Client: What is the target, and where does the binder sit?

Consultant: It is a MarR family transcriptional regulator from a Flavobacteriales bacterium, possibly just one domain. The site spans a pair of strands and the neighboring helices and loops. All structures and binding outcomes here are computed, not measured.

Client: The target sequence is: MSEPKSPYCNCLYHAANAMARSISRLAEEEFAKADLVPTQAFILMSVINNPGITAGDIARQVELSPSNITRMLDKLEARDLVSRSTEGKLSRVYPTPASLQVEPLIKAAWGRMYARYSQMLGKENGAALAQDLTKASSMLDQQI

The starting minibinder is: MKSLAERIKERIAEVMEENPEETKRFKEGIGPKILKIIDTYGEHLDNPEEPFRKLAKSLRKYGAKPEAEAIEEVLEEEAQ

Folding the sequences together gives this model.
């Protein structure tokens, strides 16, 4: 119908958080098929694509705090999905045979997520929205 | 003098050449990425022996016994 979803639909704070909740439900459904939380899948792809990546670089790529990344790596290592080695002050993270075997499932889940939201939003609209959100987030982070 | 990583890769190659079915499994599966991990251990770590032991253990769980044994044999030679 023509009525807005919420009286707060023009508030950036409200709209961004509502979108985050909606897209998170979609992502969680698809990555659960690989027995992963979406953040775990992103971390694993960073590690698989760059074996020996540092925990700090993972945190920068995934845009989460170092403490969050450490907790997630602890869980992944307990599942034998990553292997860590520390020499000096650097903790380097490596894939394992198990994570390499899961990689196709991660890629398939990623493809299904992309296909679903592209169909719901329109491929061009979804891509533009992702670009606009990234740009806006960067602008806010630089000034806050 | 060959590094530990180079010796391990050579031993794996030797084992694979002796068995065409294992060579096919290796090439069509995660084998090429395992070689990348081996190289990365050699490049990044001063003391890669324990990481290689963990890799062999994980390969046995995965069902890649020939690769695991190759790693273990080279590690045993290093220890004398």
């Amino acid at each position: 119908m023509s009525e807005p979803k919420s009286p707060y639909c023009n508030c950036l704070y409200h709209a961004a958080n509502a979108m985050a909740r909606s897209i998170s439900r979609l992502a969680e459904e698809e990555f659960a098929k690989a027995d992963l939380v979406p953040t775990q899948a992103f971390i694993l792809m960073s590690v698989i694509n760059n074996p020996g990546i540092t925990a700090g670089d993972i945190a920068r790529q995934v845009e989460l705090s170092p403490s969050n990344i450490t907790r997630m790596l602890d869980k992944l290592e307990a599942r034998d999905l990553v292997s860590r080695s520390t020499e000096g002050k650097l903790s380097r993270v490596y894939p394992t045979p198990a994570s390499l075997q899961v990689e196709p499932l991660i890629k398939a889940a990623w493809g299904r997520m992309y296909a679903r939201y592209s169909q719901m939003l329109g491929k061009e609209n979804g891509a533009a929205l992702a670009q606009d959100l990234t740009k806006a987030s960067s602008m806010l982070d630089q000034q806050i | 003098m060959k590094s530990l990583a180079e010796r391990i890769k050579e031993r794996i190659a030797e084992v694979m050449e002796e068995n065409p079915e294992e060579t096919k499994r290796f090439k069509e599966g995660i084998g090429p990425k395992i070689l990348k991990i081996i190289d990365t251990y050699g490049e990044h770590l001063d003391n890669p022996e324990e990481p290689f032991r963990k890799l062999a253990k994980s390969l046995r769980k995965y069902g890649a016994k020939p690769e695991a044994e190759a790693i273990e044999e080279v590690l045993e030679e290093e220890a004398q």

The first trial makes binder mutations K54→H and S58→N. What happens?

Consultant: K54 hydrogen-bonds to the backbone of target R84, while S58 hydrogen-bonds to target D80 and rests against P97. The pair is a large predicted loss against the parent sequence, meaning the best design so far. No reliable pose emerges. Both bonds may need precise reach, but the mutations' effects cannot be separated.

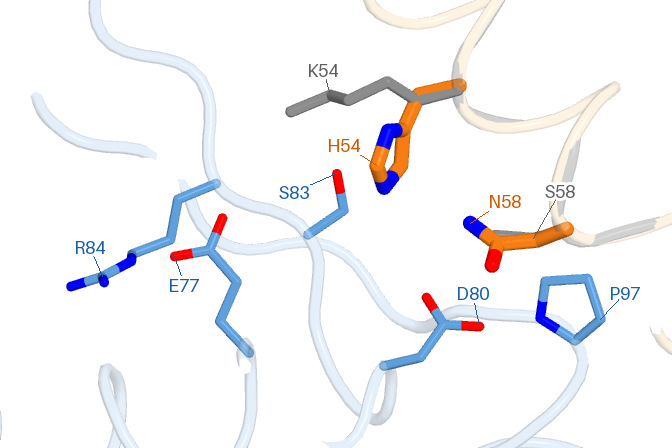
K54→H and S58→N overlaid on the parent's pose near target D80, R84 and P97, with old side chains gray, new ones orange and target residues blue. The close-ups each come from a single predicted structure, whose polar contacts are dashed; the description keeps to bonds found in a majority of the models.

Client: What about N47→Y?

Consultant: This loop residue makes a backbone hydrogen bond with target E87. The mutation is predicted to be harmless but no improvement, so the parent sequence stays. Tyrosine keeps the bond, which probably depends little on the side chain.

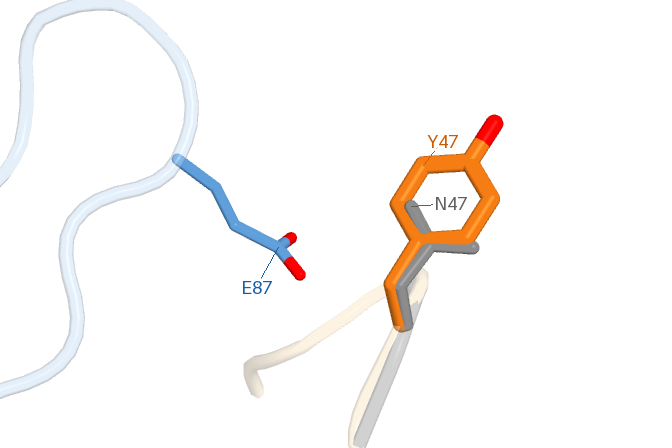
N47→Y beside target E87.

Client: And L45→M, in the same loop?

Consultant: L45 lies against target S85 and E87. Methionine is inferior by the score. It touches target Y94 instead, and although binder H44 gains a hydrogen bond there, D46 and N47 lose theirs to E87. Leucine's branched shape may hold the loop in place.

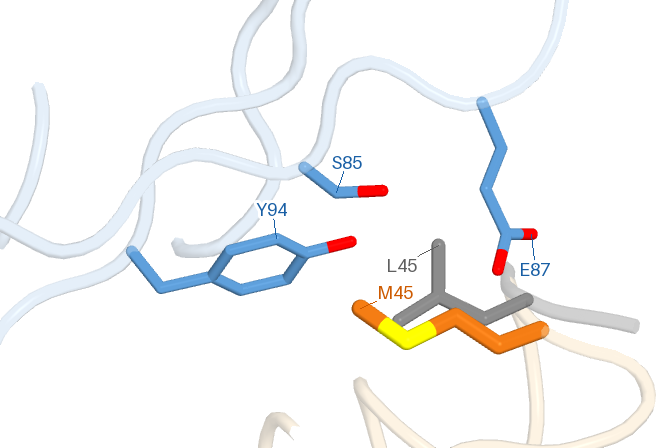
L45→M with target S85, E87 and Y94.

Client: How do Y41→W and L59→W fare?

Consultant: Y41 contacts target Y94, and L59 contacts target P97. Together the mutations are expected to reduce affinity sharply. The binder has no dependable placement, perhaps because one or both tryptophans are too bulky.

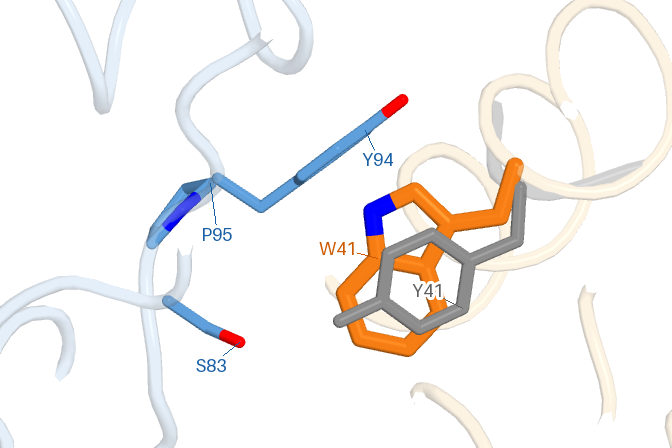
Y41→W overlaid on the parent's pose near target S83, Y94 and P95.

Client: What of I30→K with K36→E?

Consultant: I30 covers target P97 and L100, and K36 leans on target P51. This combination is predicted to be very harmful. No convincing complex forms. Putting a charge against a nonpolar patch is a plausible cause, though the charge reversal at 36 could contribute.

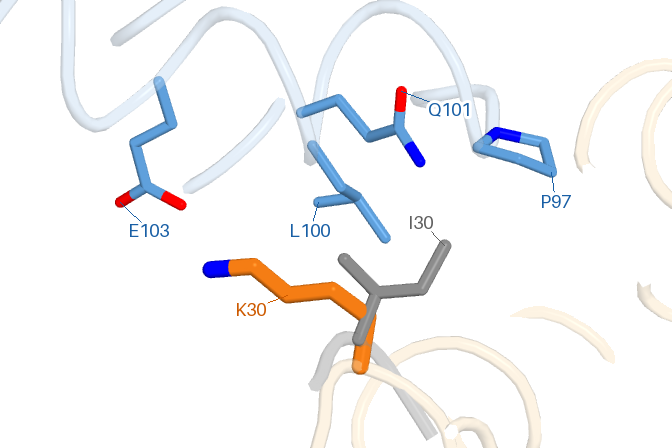
I30→K near target P97, L100, Q101 and E103.

Client: What does D46→P do?

Consultant: D46 bonds through its backbone to target E87, while their negative charges sit close together. Proline brings a large predicted loss. It makes no stable target contact, and binder L45 and N47 also let go of E87. Proline lacks a backbone NH and restricts the chain, which probably disrupts the loop's hydrogen bonding.

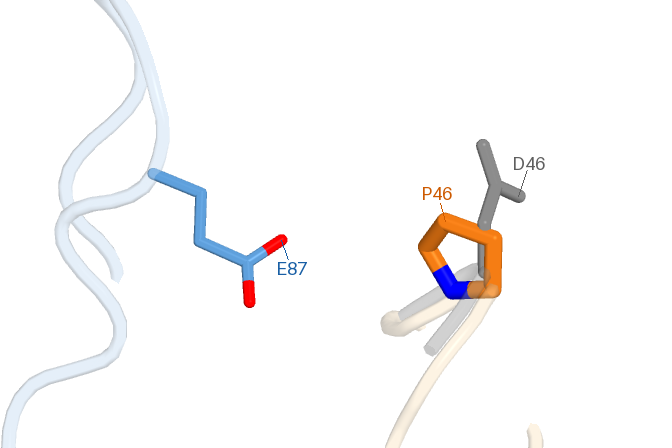
D46→P beside target E87.

Client: How about K33→V with L45→F?

Consultant: K33 touches target L100 and forms a salt bridge with E103, though it also lies near the positive K107. L45 rests on target S85 and E87. The variant is far inferior by the score, and its pose is uncertain. Valine cannot form the salt bridge and phenylalanine may not fit the loop's site, so either could be responsible.

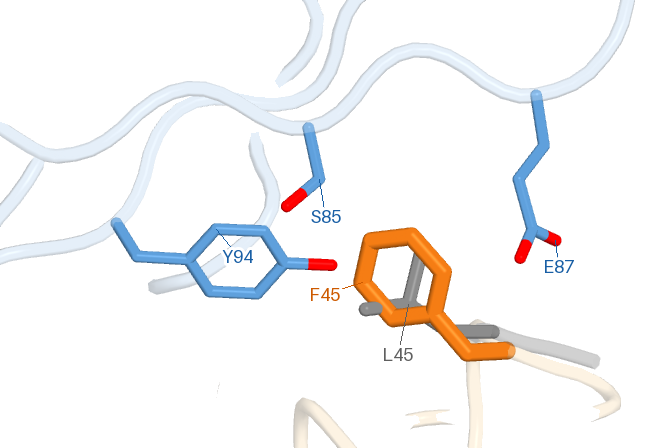
L45→F overlaid on the parent's pose near target S85, E87 and Y94.

Client: And L59→A?

Consultant: L59 is one of several residues around target P97. Shortening it is predicted to be neutral, and it is not kept. Alanine only grazes P97. Binder I34 loses that contact and N47 its bond to target E87, while binder Y62 gains a backbone hydrogen bond with target Q101. Leucine seems dispensable here.

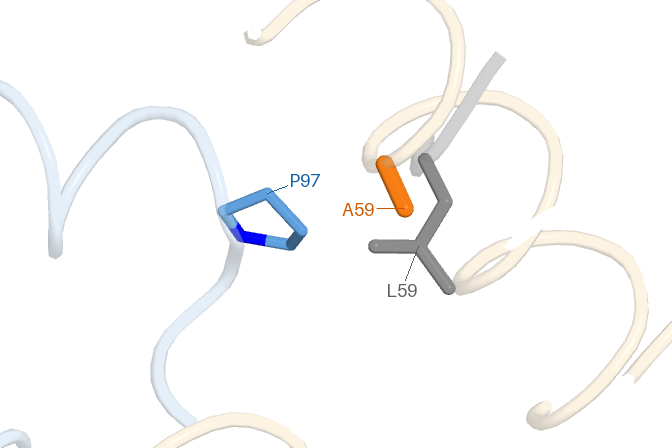
L59→A beside target P97.

Client: What if I34→T accompanies S58→N?

Consultant: Both original residues touch target P97, and S58 also bonds to target D80. The pair is expected to reduce affinity. Threonine hardly reaches P97, and asparagine touches D80 without the hydrogen bond. The binder shifts, and its K33 loses the salt bridge to target E103. Looser anchoring around P97 may explain this, but neither mutation is tested alone.

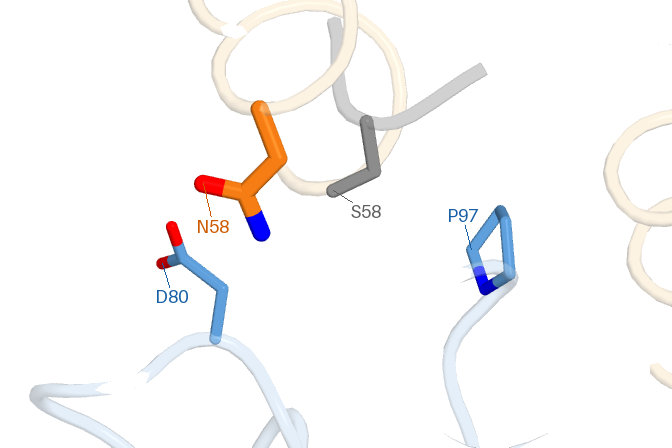
S58→N with target D80 and P97.

Client: What comes of Y41→I and D46→K?

Consultant: Y41 sits against target Y94, and D46 has its backbone bond to the like-charged target E87. The result is a predicted gain, and this becomes the parent sequence. Isoleucine keeps the Y94 contact, lysine keeps the backbone bond, and binder L45 now reaches Y94 too. Relief of charge repulsion and closer packing are both plausible reasons.

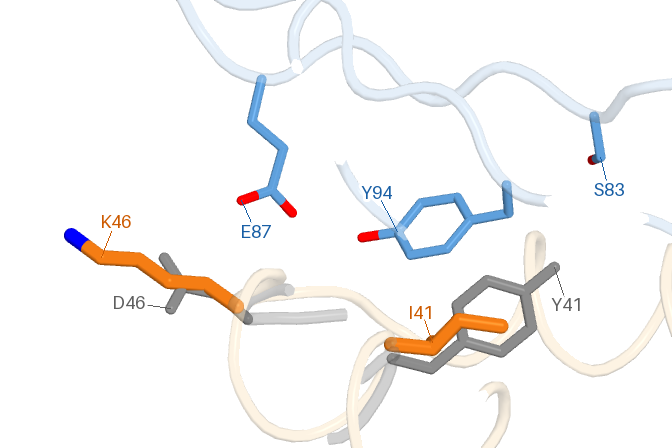
Y41→I and D46→K with target S83, E87 and Y94.

Client: From there, how do K33→L and L45→S perform?

Consultant: K33 contacts target L100 and pairs with E103, while L45 now spans target S85, E87 and Y94. The mutations are predicted to be strongly harmful. Leucine still touches L100 but has no salt bridge, and serine trades the loop's packing for a hydrogen bond to E87. That bond probably cannot repay what the two positions give up.

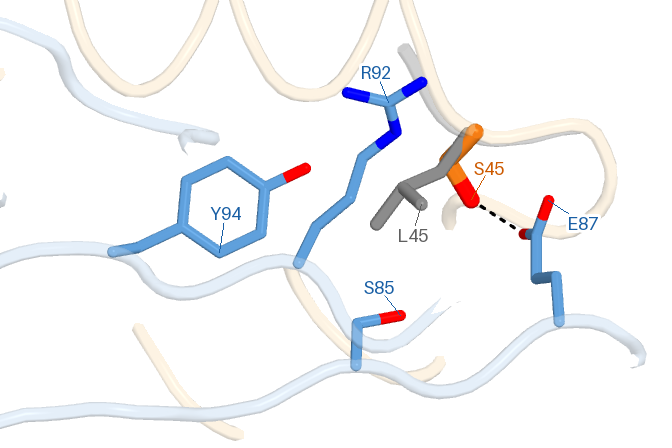
L45→S among target S85, E87, R92 and Y94.

Client: What about L55→F?

Consultant: L55 presses against target P97. Phenylalanine is a predicted loss. It still meets P97, but binder I34 no longer does, suggesting that the rigid ring crowds this cluster.

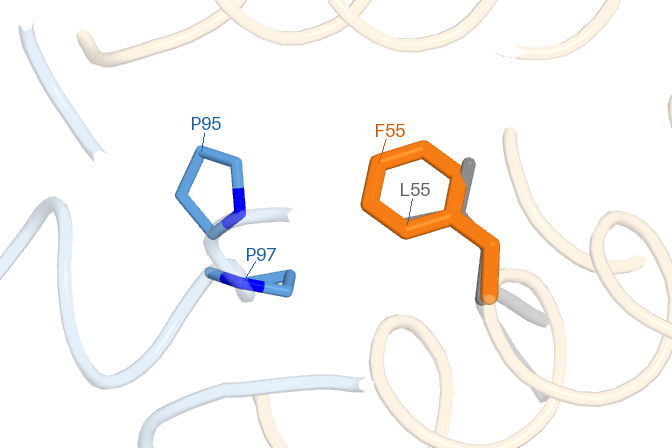
L55→F near target P95 and P97.

Client: And L55→M?

Consultant: Replacing the same P97 contact with methionine is about level by the score, so leucine stays. The contact survives and binder I37 picks up target P51, while binder L45 leaves target S85 and Y94. A flexible chain may adapt where a ring cannot.

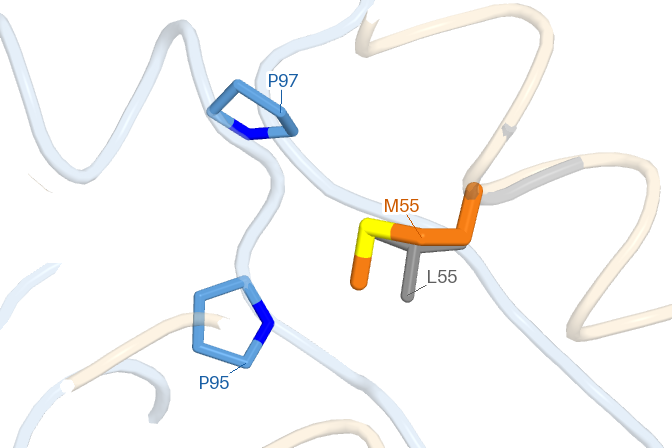
L55→M near target P95 and P97.

Client: How do the binder's P51→E and Y62→F turn out?

Consultant: Binder P51 only brushes target S85, and Y62 lies on target P97 and Q101. The pair is expected to enhance affinity and is carried forward. Glutamate hydrogen-bonds to target S83 and S85 and touches Y94, while phenylalanine keeps tyrosine's contacts. Binder K36 and I37 also gain contact with the target's P51. The new hydrogen bonds are a likely reason, although neither mutation is isolated.

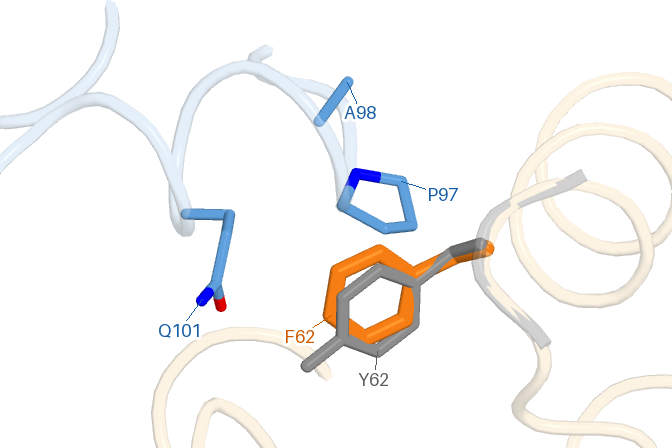
Y62→F with target P97, A98 and Q101.

Client: What does F62→V do next?

Consultant: F62 covers target P97 and Q101. Valine is superior by the score and joins the parent sequence. It keeps both contacts and adds target A98, while binder T40 gains contact with target Y94. A compact side chain probably lets the helix settle more snugly.

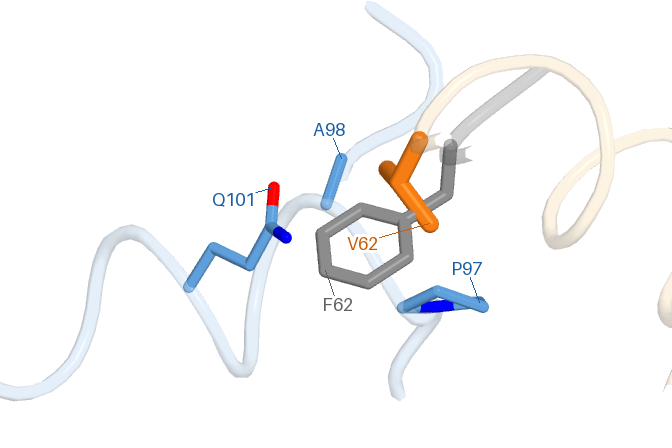
F62→V with target P97, A98 and Q101.

Client: And T40→W with S58→F?

Consultant: T40 sits against target P51 and Y94, and S58 against target D80 and P97. A large predicted loss follows, with no trustworthy pose. These small residues may occupy spaces too tight for rings, and phenylalanine cannot make serine's hydrogen bond.

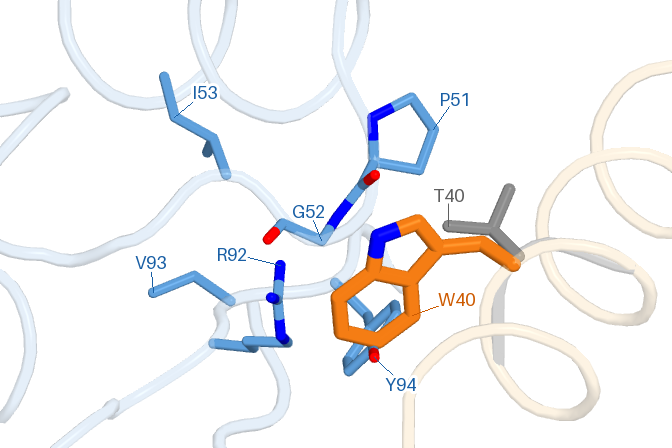
T40→W overlaid on the parent's pose near target P51, G52, R92 and Y94.

Client: What happens with H44→F and L55→I?

Consultant: H44 contacts target G52 and R92, and L55 contacts target P97. The pair is predicted to be harmful. Phenylalanine retains histidine's contacts, but isoleucine scarcely meets P97. Binder K36 and I37 lose target P51, and binder L45 loses target Y94. Isoleucine's earlier branching may fit poorly, though H44→F could share the blame.

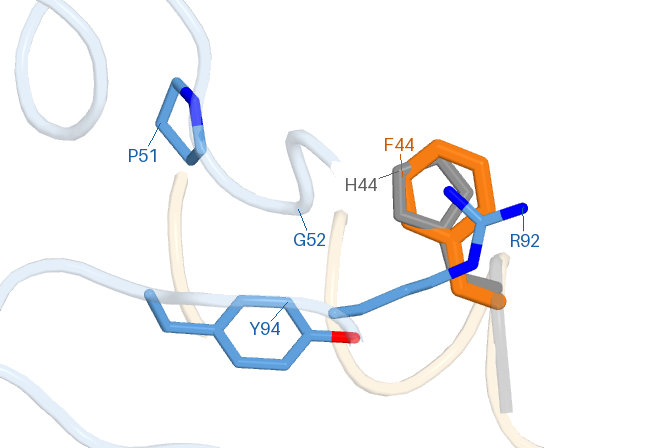
H44→F among target P51, G52, R92 and Y94.

Client: Which design is best overall?

Consultant: The one carrying Y41→I, D46→K, P51→E and Y62→V, the last by way of phenylalanine. It is far superior to the start by the score, and its interface is confidently predicted.

Its sequence is: MKSLAERIKERIAEVMEENPEETKRFKEGIGPKILKIIDTIGEHLKNPEEEFRKLAKSLRKVGAKPEAEAIEEVLEEEAQ

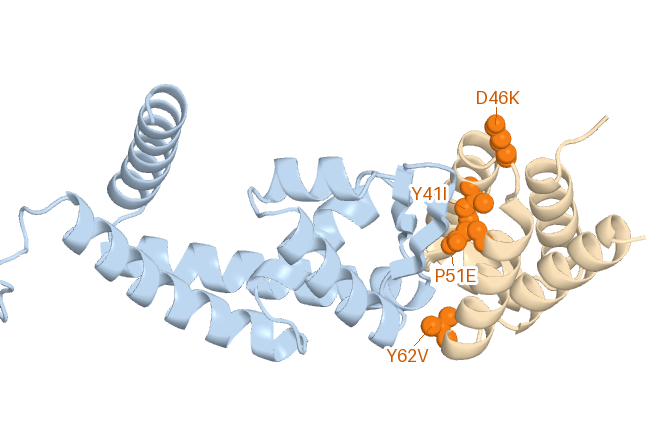
The final complex, with the target pale blue, the binder pale orange and side chains that differ from the start as orange spheres.

Client: What does this target want from a binder?

Consultant: The predictions favor nonpolar side chains of moderate size around target P97 and L100: binder I30, I34, L55 and a compact V62. Position 55 tolerates methionine, and 59 tolerates alanine. At the rim of that patch, the best design keeps K33 paired with target E103 and a small S58 bonded to target D80.

Along the target's strands, they favor binder I41 and L45 against Y94, E51 bonding to S83 and S85, and K54 reaching S83 and the R84 backbone. Binder positions 46 and 47 bond to target E87 through their backbones, with lysine at 46 in the preferred design.

They argue against proline at 46, phenylalanine at 55 and replacing L45. From paired mutations only, they also caution against bulky rings at 40, 41, 58 and 59, polar residues at 30 and 34, and giving up the K33 salt bridge.